# Designing a Minibinder Against a RelE/ParE-Family Toxin, One Swap at a Time

The target is a toxin of the RelE/ParE family, from an unclassified Bifidobacterium; in bacteria, such toxins are normally held in check by a partner antitoxin. The sequence used may be one domain of the protein.

Target sequence: MKAKNRSGSYKVEILPSALRDVEQIVTYIAKSLENRSAALRYADNFYTTFEDLAQLPYSRPLYGAPGTLIHEYRRESVGNYEIFYWIEEAPRQVTVARVIYARRDISKQLK

The binder is a minibinder of 80 residues, numbered, like the target, from the start of its chain.

Starting design: QPPALIPSPSLRLVLIVKFRKGVLFFRFRYGGDEVRVYVRKENGRYRFKTEDGEEVEVPEEIADPLIRLAELYRELKEEQ

In silico complex, binder last:
Amino acid sequence: MKAKNRSGSYKVEILPSALRDVEQIVTYIAKSLENRSAALRYADNFYTTFEDLAQLPYSRPLYGAPGTLIHEYRRESVGNYEIFYWIEEAPRQVTVARVIYARRDISKQLK
Amino acid sequence: QPPALIPSPSLRLVLIVKFRKGVLFFRFRYGGDEVRVYVRKENGRYRFKTEDGEEVEVPEEIADPLIRLAELYRELKEEQ
């Protein structure tokens, strides 16, 4: 049996908003929680997950109803945080828009 | 017919970030090509340079969080 999503790698781009989200999360863990090893592990996990999206980006669940947001967002969890991204098939690109603590009002964080 | 106007992408970043022996680097789309860029501190100022040493202009909205990450990583590297 062969996988249905056997296609070339996608390019993963991270918006400035997502980059700032990651920086703020890593800083919070390192400084406010005083946990240097966890901060480094979270940073690595976020970026490893971004790279994994290059392979099978459609395998993650949609967030919200189609057409209710400007982009068709998908989500992926890393610990207590969720990564929100969308896919543009023609350029074969994944755009990571935000990384959000899971208990926040996500609808106000996405456009 | 080709599109008459494509919104200028704010320079989109293809980011593969590595923390290797205190070095932060990422991949940056520059002129249609992907270029590896290092965040280096020189004379108290952070600069963005390619592997060949050429300085790259990075938009402030991308540069600012990268500088903060680089400074944080340098601090964490000194955990003794």
């Amino acid at each position: 049996m062969k996988a249905k999503n056997r296609s070339g790698s996608y390019k993963v781009e991270i918006l400035p908003s997502a980059l700032r989200d990651v920086e703020q999360i890593v800083t919070y863990i390192a400084k406010s929680l005083e946990n240097r090893s966890a901060a480094l592990r979270y940073a690595d996990n976020f970026y490893t997950t971004f790279e994994d999206l290059a392979q099978l980006p459609y395998s993650r669940p949609l967030y919200g109803a189609p057409g209710t947001l400007i982009h068709e967002y998908r989500r992926e969890s890393v610990g207590n945080y969720e990564i929100f991204y969308w896919i543009e098939e023609a350029p074969r690109q994944v755009t990571v828009a935000r990384v959000i603590y899971a208990r926040r009002d996500i609808s106000k964080q996405l456009k | 017919q080709p599109p008459a106007l494509i919104p200028s992408p704010s320079l989109r970043l293809v980011l593969i970030v590595k923390f290797r022996k205190g070095v932060l680097f990422f991949r940056f789309r520059y002129g249609g090509d992907e270029v590896r860029v290092y965040v280096r501190k020189e004379n108290g100022r952070y600069r963005f340079k390619t592997e060949d040493g050429e300085e790259v202009e990075v938009p402030e909205e991308i540069a600012d969080p990268l500088i903060r990450l680089a400074e944080l990583y340098r601090e964490l590297k000194e955990e003794q």

The complexes are modelled, and their binding is predicted by a model that scores those interfaces; nothing here is measured.

The starting design meets the target with two main elements. Its first strand runs beside the target strand K11 to I14, where binder L13 pairs backbone to backbone with target I14. Nearby, binder R12 and R29 form salt bridges with target E13, and binder E34 forms one with target K11. The binder's long helix lies against target helices. Its P65, L66, L69 and L72 cover a mostly greasy stripe from L19 to A30, while E75, L76 and E79 reach the positively charged K31 and R36.

Each candidate below carries one swap and is compared with the baseline, the best design so far. A swap that scores above the baseline is kept, and later candidates build on it. Before reading each outcome, try to guess it from the chemistry.

## 1. V14P

V14 sits in the middle of the binder's first strand, where its side chain rests on target V12 and E13. The swap puts proline there.

The candidate scores below the baseline, so V14 stays. P14 keeps only a faint contact with target I14, and the salt bridges from binder R12 to E13 and from binder E34 to K11 disappear. A likely reason is that proline has no backbone N-H to offer, which suits a strand poorly.

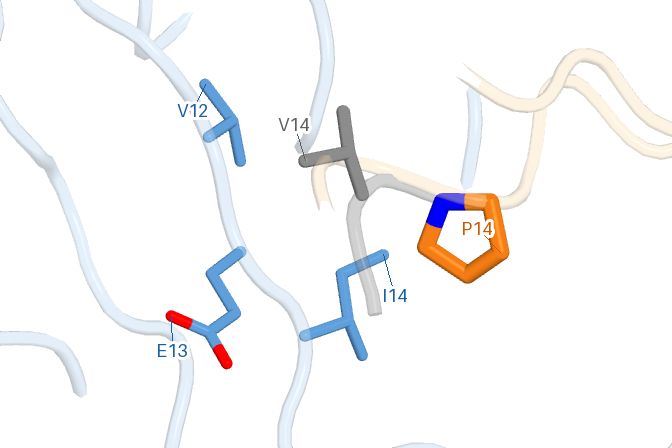
Close-up of V14P, with the old side chain in gray, the new one in orange and target residues V12, E13 and I14 in blue. Only one of the repeated predictions is pictured each time, with dashes for its possible hydrogen bonds; the text counts only contacts that most of the models share.

## 2. E34Q

E34, on the binder's third strand, forms a salt bridge with target K11. Glutamine is nearly the same size but carries no charge.

Predicted binding is unchanged, and the baseline keeps E34. Q34 has no lasting contact with the target. The salt bridge appears to contribute little to the prediction, perhaps because it is a lone polar contact.

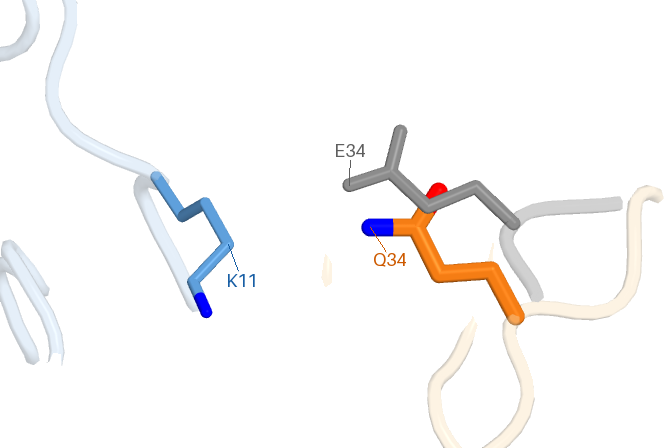
Close-up of E34Q beside target K11.

## 3. L72I

L72 lies on the binder's helix, against target V26 and A30. Isoleucine is equally greasy and about as large, but branches closer to the backbone.

This swap is predicted to be harmless, no better and no worse, so it is not carried forward. I72 touches V26, T27, A30 and L40, and binder E75 gains a salt bridge with R36. Against that, binder E34 loses its bond to K11 and L76 its contact with R36. The similar size and greasiness of the two side chains probably explain the level result.

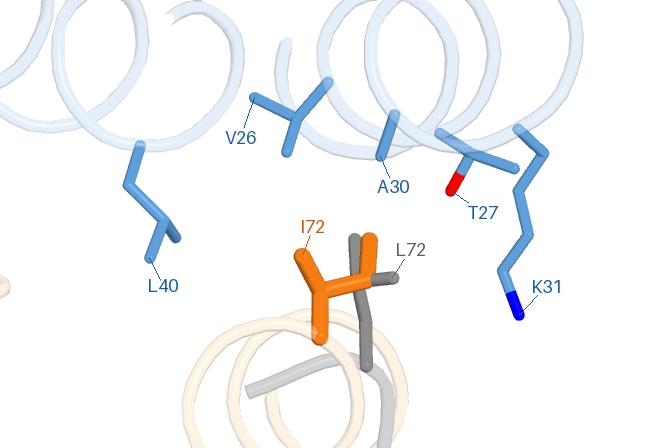
Close-up of L72I among target residues V26, T27, A30, K31 and L40.

## 4. E78K

E78 is in the loop after the binder's helix and makes no lasting contact with the target. The swap reverses its charge, in a region where target R36 is also positive.

The candidate scores level with the baseline, which stays as it is. K78 makes no lasting contact either, so there is little for the new charge to help or harm.

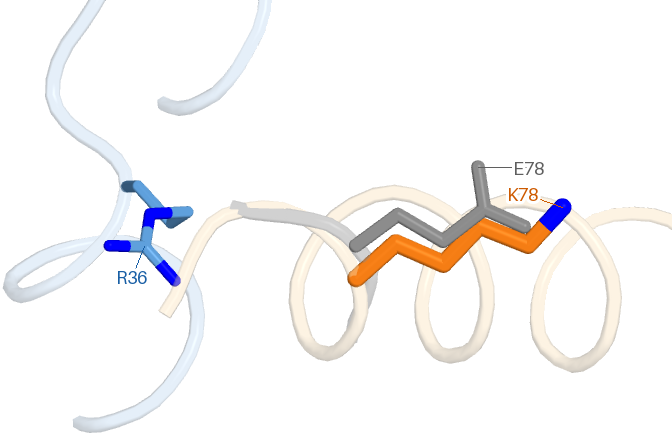
Close-up of E78K, with target R36 shown.

## 5. E79F

E79, near the end of the binder, lies against target R36 and forms a salt bridge with it. Phenylalanine gives up the charge for an aromatic ring.

Predicted binding is again unchanged, and E79 remains. F79 still rests on R36, though the salt bridge is gone, and binder R12 and V14 lose contacts with E13. An aromatic ring can sit well against an arginine, which may offset the lost charge pairing.

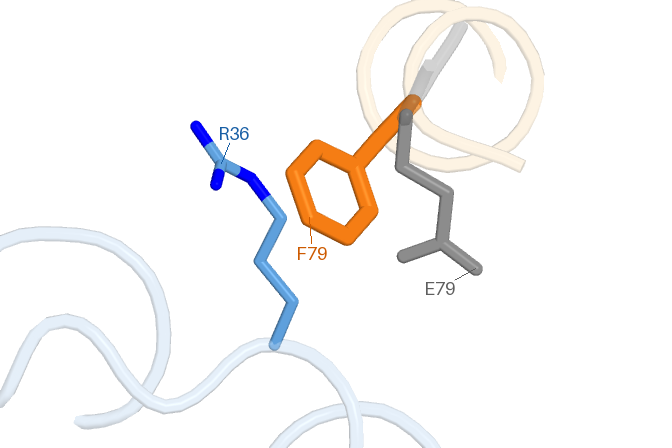
Close-up of E79F against target R36.

## 6. I16L

I16, on the binder's first strand, makes only a slight contact with target E51. Leucine keeps the size and the greasy character.

The swap is predicted to make no real difference, and it is set aside. L16 has a similarly slight contact, now with target Y47, while neighboring V14 loses its hold on E13. So small a change in so light a contact gives the prediction little to respond to.

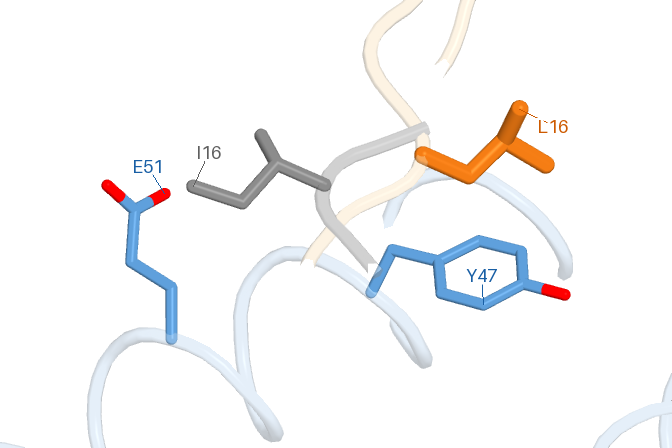
Close-up of I16L near target residues Y47 and E51.

## 7. V14L

Position 14 returns, with the baseline's V14 still resting on target V12 and E13. This time the replacement is leucine, slightly larger and just as greasy.

The candidate scores about the same as the baseline, and V14 is kept. L14 holds on to E13 but not V12, and binder E34 loses its salt bridge with K11. Beside V14P, this suggests that the position tolerates another greasy side chain but not proline.

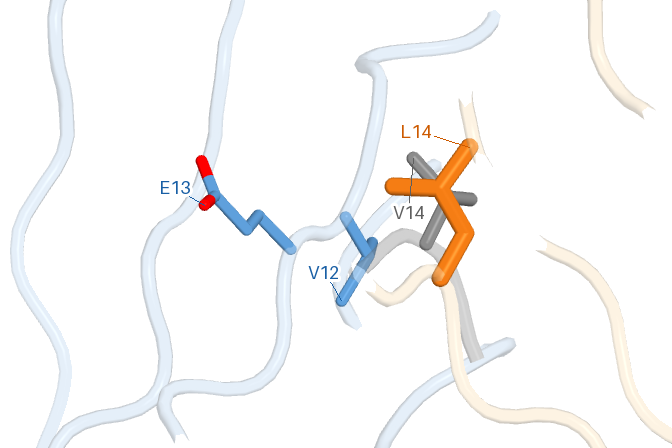
Close-up of V14L beside target residues V12 and E13.

## 8. P65W

P65 is on the binder's helix, where it rests against target L19 and E23. Tryptophan is far larger, and aromatic.

The candidate scores far below the baseline, the swap is predicted to be clearly harmful, and P65 stays. The model no longer places the binder on the target with any confidence, so W65 has no contacts worth reading. The likeliest cause is sheer bulk at a closely packed point.

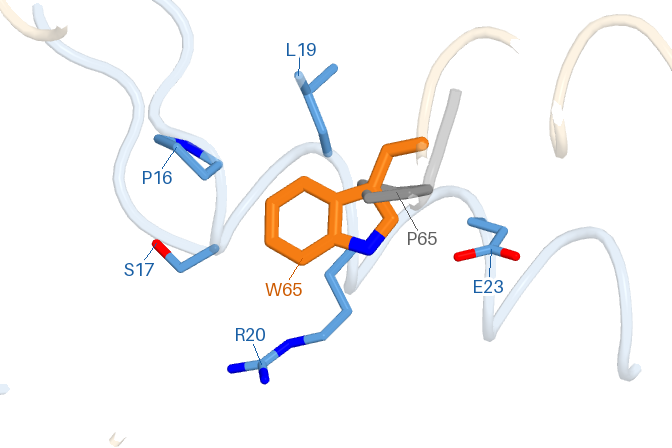
Close-up of P65W with target residues P16, S17, L19, R20 and E23.

## 9. K49R

K49 is on the binder's fourth strand, away from the interface, and touches nothing on the target. Arginine keeps the positive charge on a different head group.

Predicted binding is improved, and R49 joins the baseline. The contacts do not explain why: R49 does not touch the target either, and the model even loses the contact of binder V14 with E13 and the salt bridge of E34 with K11.

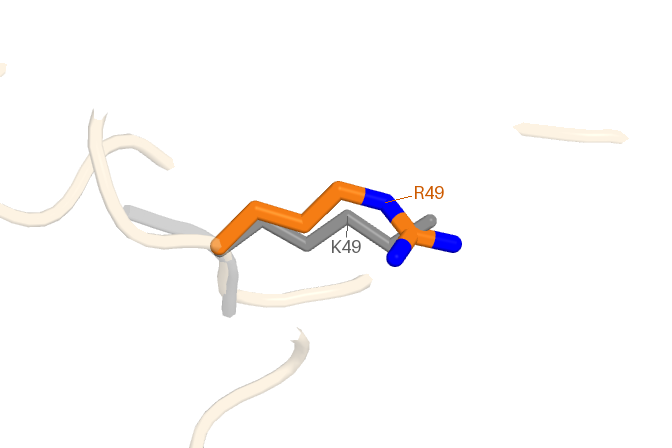
Close-up of K49R, with no target residue near enough to be drawn.

## 10. L15F

In the new baseline, L15 on the first strand rests on target F50 and E51. Phenylalanine is larger and aromatic.

The candidate is predicted to bind about as well as the baseline, and L15 stays. F15 keeps E51 but loses F50, so the added ring brings no extra contact.

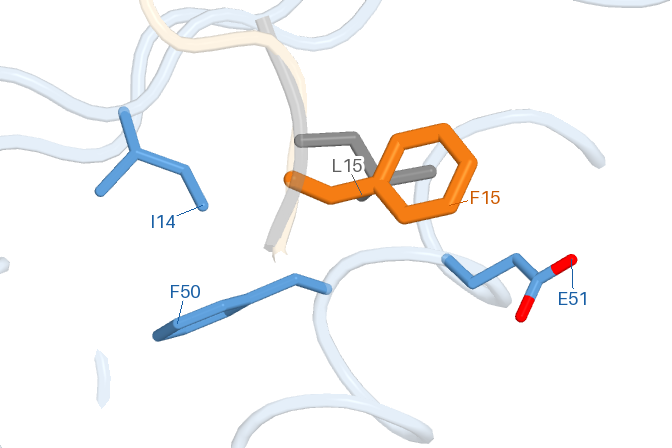
Close-up of L15F near target residues I14, F50 and E51.

## 11. L15Y

The same L15, still resting on F50 and E51, is now replaced by tyrosine, which adds a hydroxyl to the aromatic ring.

The score does not move appreciably, and L15 is retained. Y15 also keeps only E51, though binder P65 gains a contact with target R20. Neither large ring finds more to hold here than leucine does.

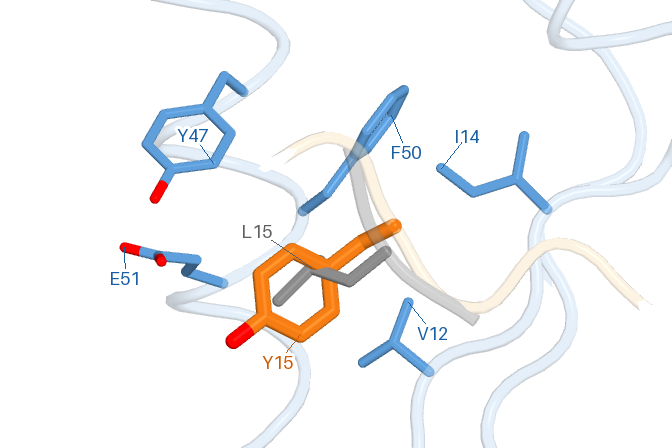
Close-up of L15Y with target residues V12, I14, Y47, F50 and E51.

## 12. L13Y

L13 pairs backbone to backbone with target I14, and its side chain lies against I14 and L19. Tyrosine is bulkier and more polar.

This candidate is predicted to bind more weakly than the baseline, so L13 stays. Y13 brushes past residues from V12 to P16 without settling on any, and the backbone pairing with I14 is lost. On the helix, P65 loses E23 and L72 loses A30. The extra bulk probably disturbs a close fit.

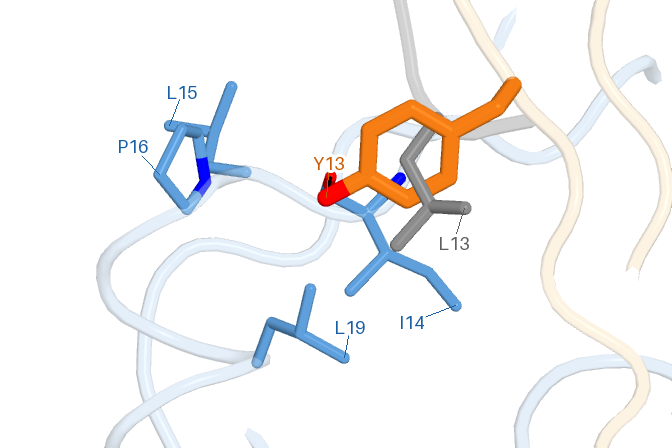
Close-up of L13Y by target residues I14, L15, P16 and L19.

## 13. E54R

E54 is in a binder loop and has no lasting contact with the target. Arginine reverses its charge.

The swap is predicted to be neutral, and E54 remains. R54 touches nothing on the target, which fits the lack of any effect.

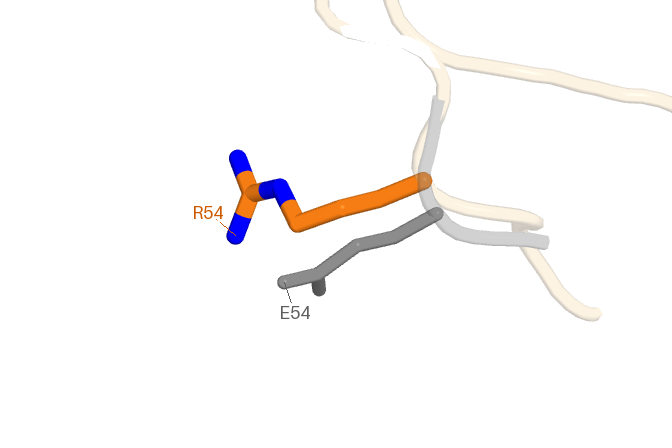
Close-up of E54R, with no target residue close enough to be drawn.

## 14. L69R

L69 sits mid-helix on the binder and leans on target E23. Arginine is longer and positively charged, with acidic E23 and D44 nearby.

Even so, the swap is predicted to weaken binding, and L69 is kept. R69 does form salt bridges with both E23 and D44, but binder L72 loses V26 and T27, and R68 loses E23. The new charge pairs seem not to repay the loss of greasy contact.

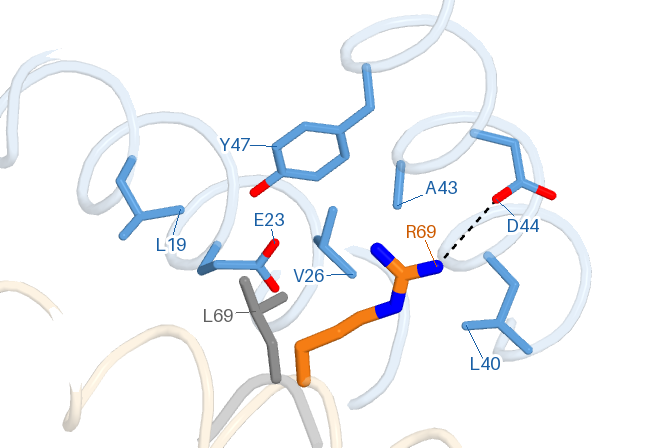
Close-up of L69R among target residues L19, E23, V26, L40, A43, D44 and Y47.

## 15. V17R

V17 is toward the end of the binder's first strand and has no lasting contact in the current baseline. Arginine brings a positive charge within reach of target E51.

Predicted binding is unchanged, and V17 stays. R17 does form a salt bridge with E51, but the gain does not show in the score. As with E34Q, a single charge pair seems to count for little.

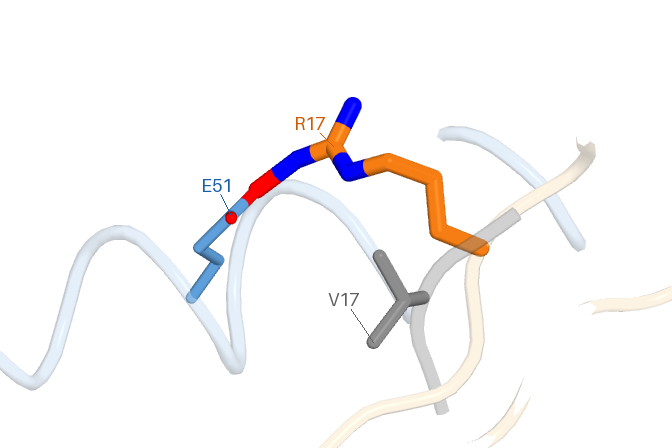
Close-up of V17R reaching target E51.

## 16. I62Y

I62, near the start of the binder's helix, rests on target P16. Tyrosine offers a broad aromatic ring and a hydroxyl.

The candidate is predicted to bind more tightly than the baseline, and Y62 is carried forward beside R49. Its side chain hydrogen-bonds to the backbone of target I14 and lies against L15, P16 and L19; the one loss is the contact of binder L72 with A30. The likely reason is that tyrosine adds both greasy surface and a polar contact.

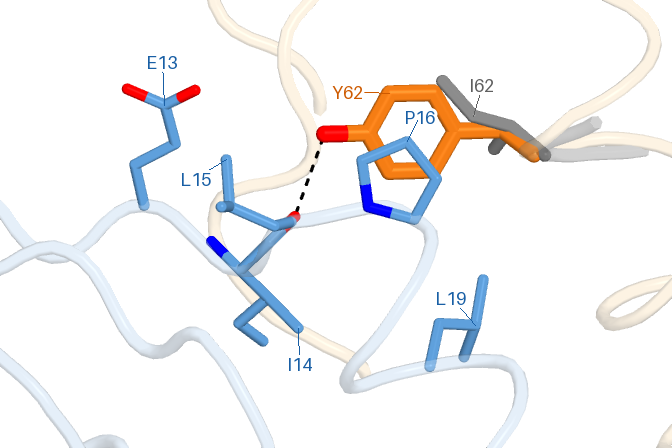
Close-up of I62Y with target residues E13, I14, L15, P16 and L19.

## 17. L15A

Position 15 comes up a third time. In the current baseline L15 rests on target E51 alone, and alanine cuts the side chain to a single methyl group.

This candidate scores above the baseline, so A15 joins R49 and Y62. A15 still touches E51. Around it, binder K18 forms a salt bridge with D44, R27 forms one with E51, and L69 gains L19, while P65 loses E23 and Y73 loses A43. Perhaps the smaller side chain leaves more room for its charged neighbors, which would fit the lack of gain from the larger F15 and Y15.

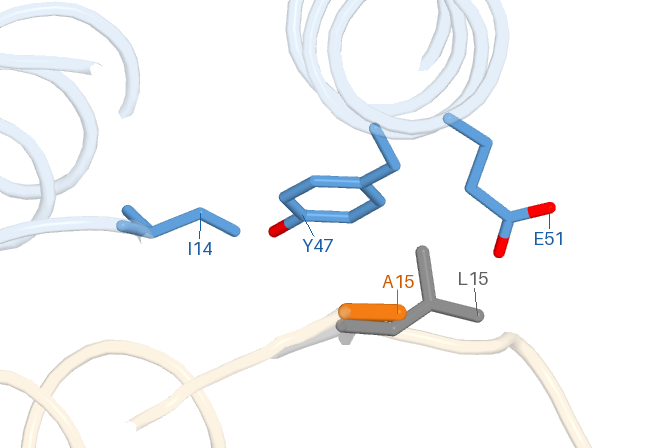
Close-up of L15A near target residues I14, Y47 and E51.

## 18. E75L

E75, late in the binder's helix, forms a salt bridge with target K31. Leucine replaces the charge with a greasy side chain.

The outcome is level with the baseline, and E75 stays. L75 has no lasting contact of its own. Binder P65 regains E23 and L72 regains A30, but L69 loses L19 and V22, a mixed exchange that agrees with an unchanged score.

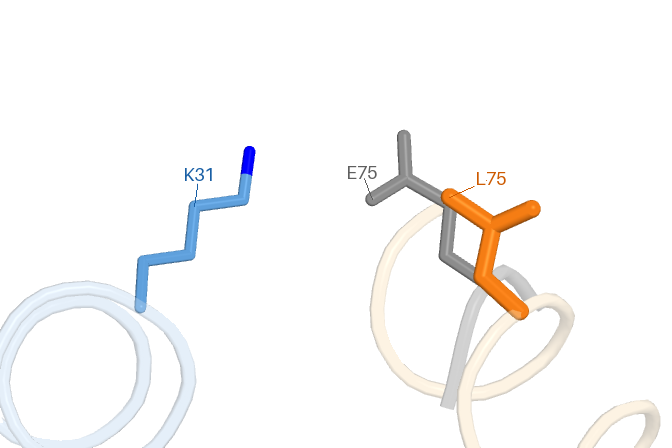
Close-up of E75L beside target K31.

## The final design

The best design carries three swaps, K49R, I62Y and L15A, and is predicted to bind far more tightly than the starting design.

Final design: QPPALIPSPSLRLVAIVKFRKGVLFFRFRYGGDEVRVYVRKENGRYRFRTEDGEEVEVPEEYADPLIRLAELYRELKEEQ

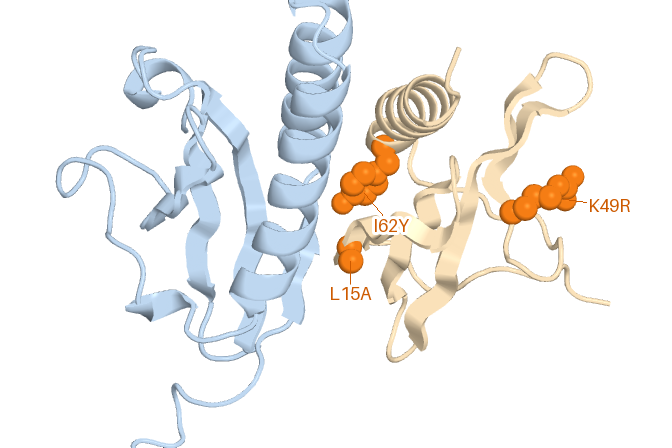
The whole final complex, with the target in pale blue, the binder in pale orange and the side chains that differ from the start as orange spheres.

## What this target wants from a binder

The predictions favor a strand beside target K11 to I14 and a greasy helix face over L19 to A30. On the strand, they favor leucine at 13, which keeps the backbone pairing with I14, and valine or leucine at 14, but not proline. At 15 they favor small alanine; phenylalanine and tyrosine merely match leucine.

On the helix, tyrosine at 62 is the clearest gain that contacts can account for, as it reaches I14, L15, P16 and L19 together. Position 65 should stay compact, since tryptophan there costs the modelled pose. Position 69 should stay greasy, because arginine scores worse despite its new salt bridges. Leucine and isoleucine serve equally at 72.

Single charge pairs at the edges matter less. Removing the one at 34, 75 or 79, or adding one at 17, leaves the prediction level. Arginine at 49 helps for reasons the contacts do not show, so it is a result to keep rather than a rule to extend.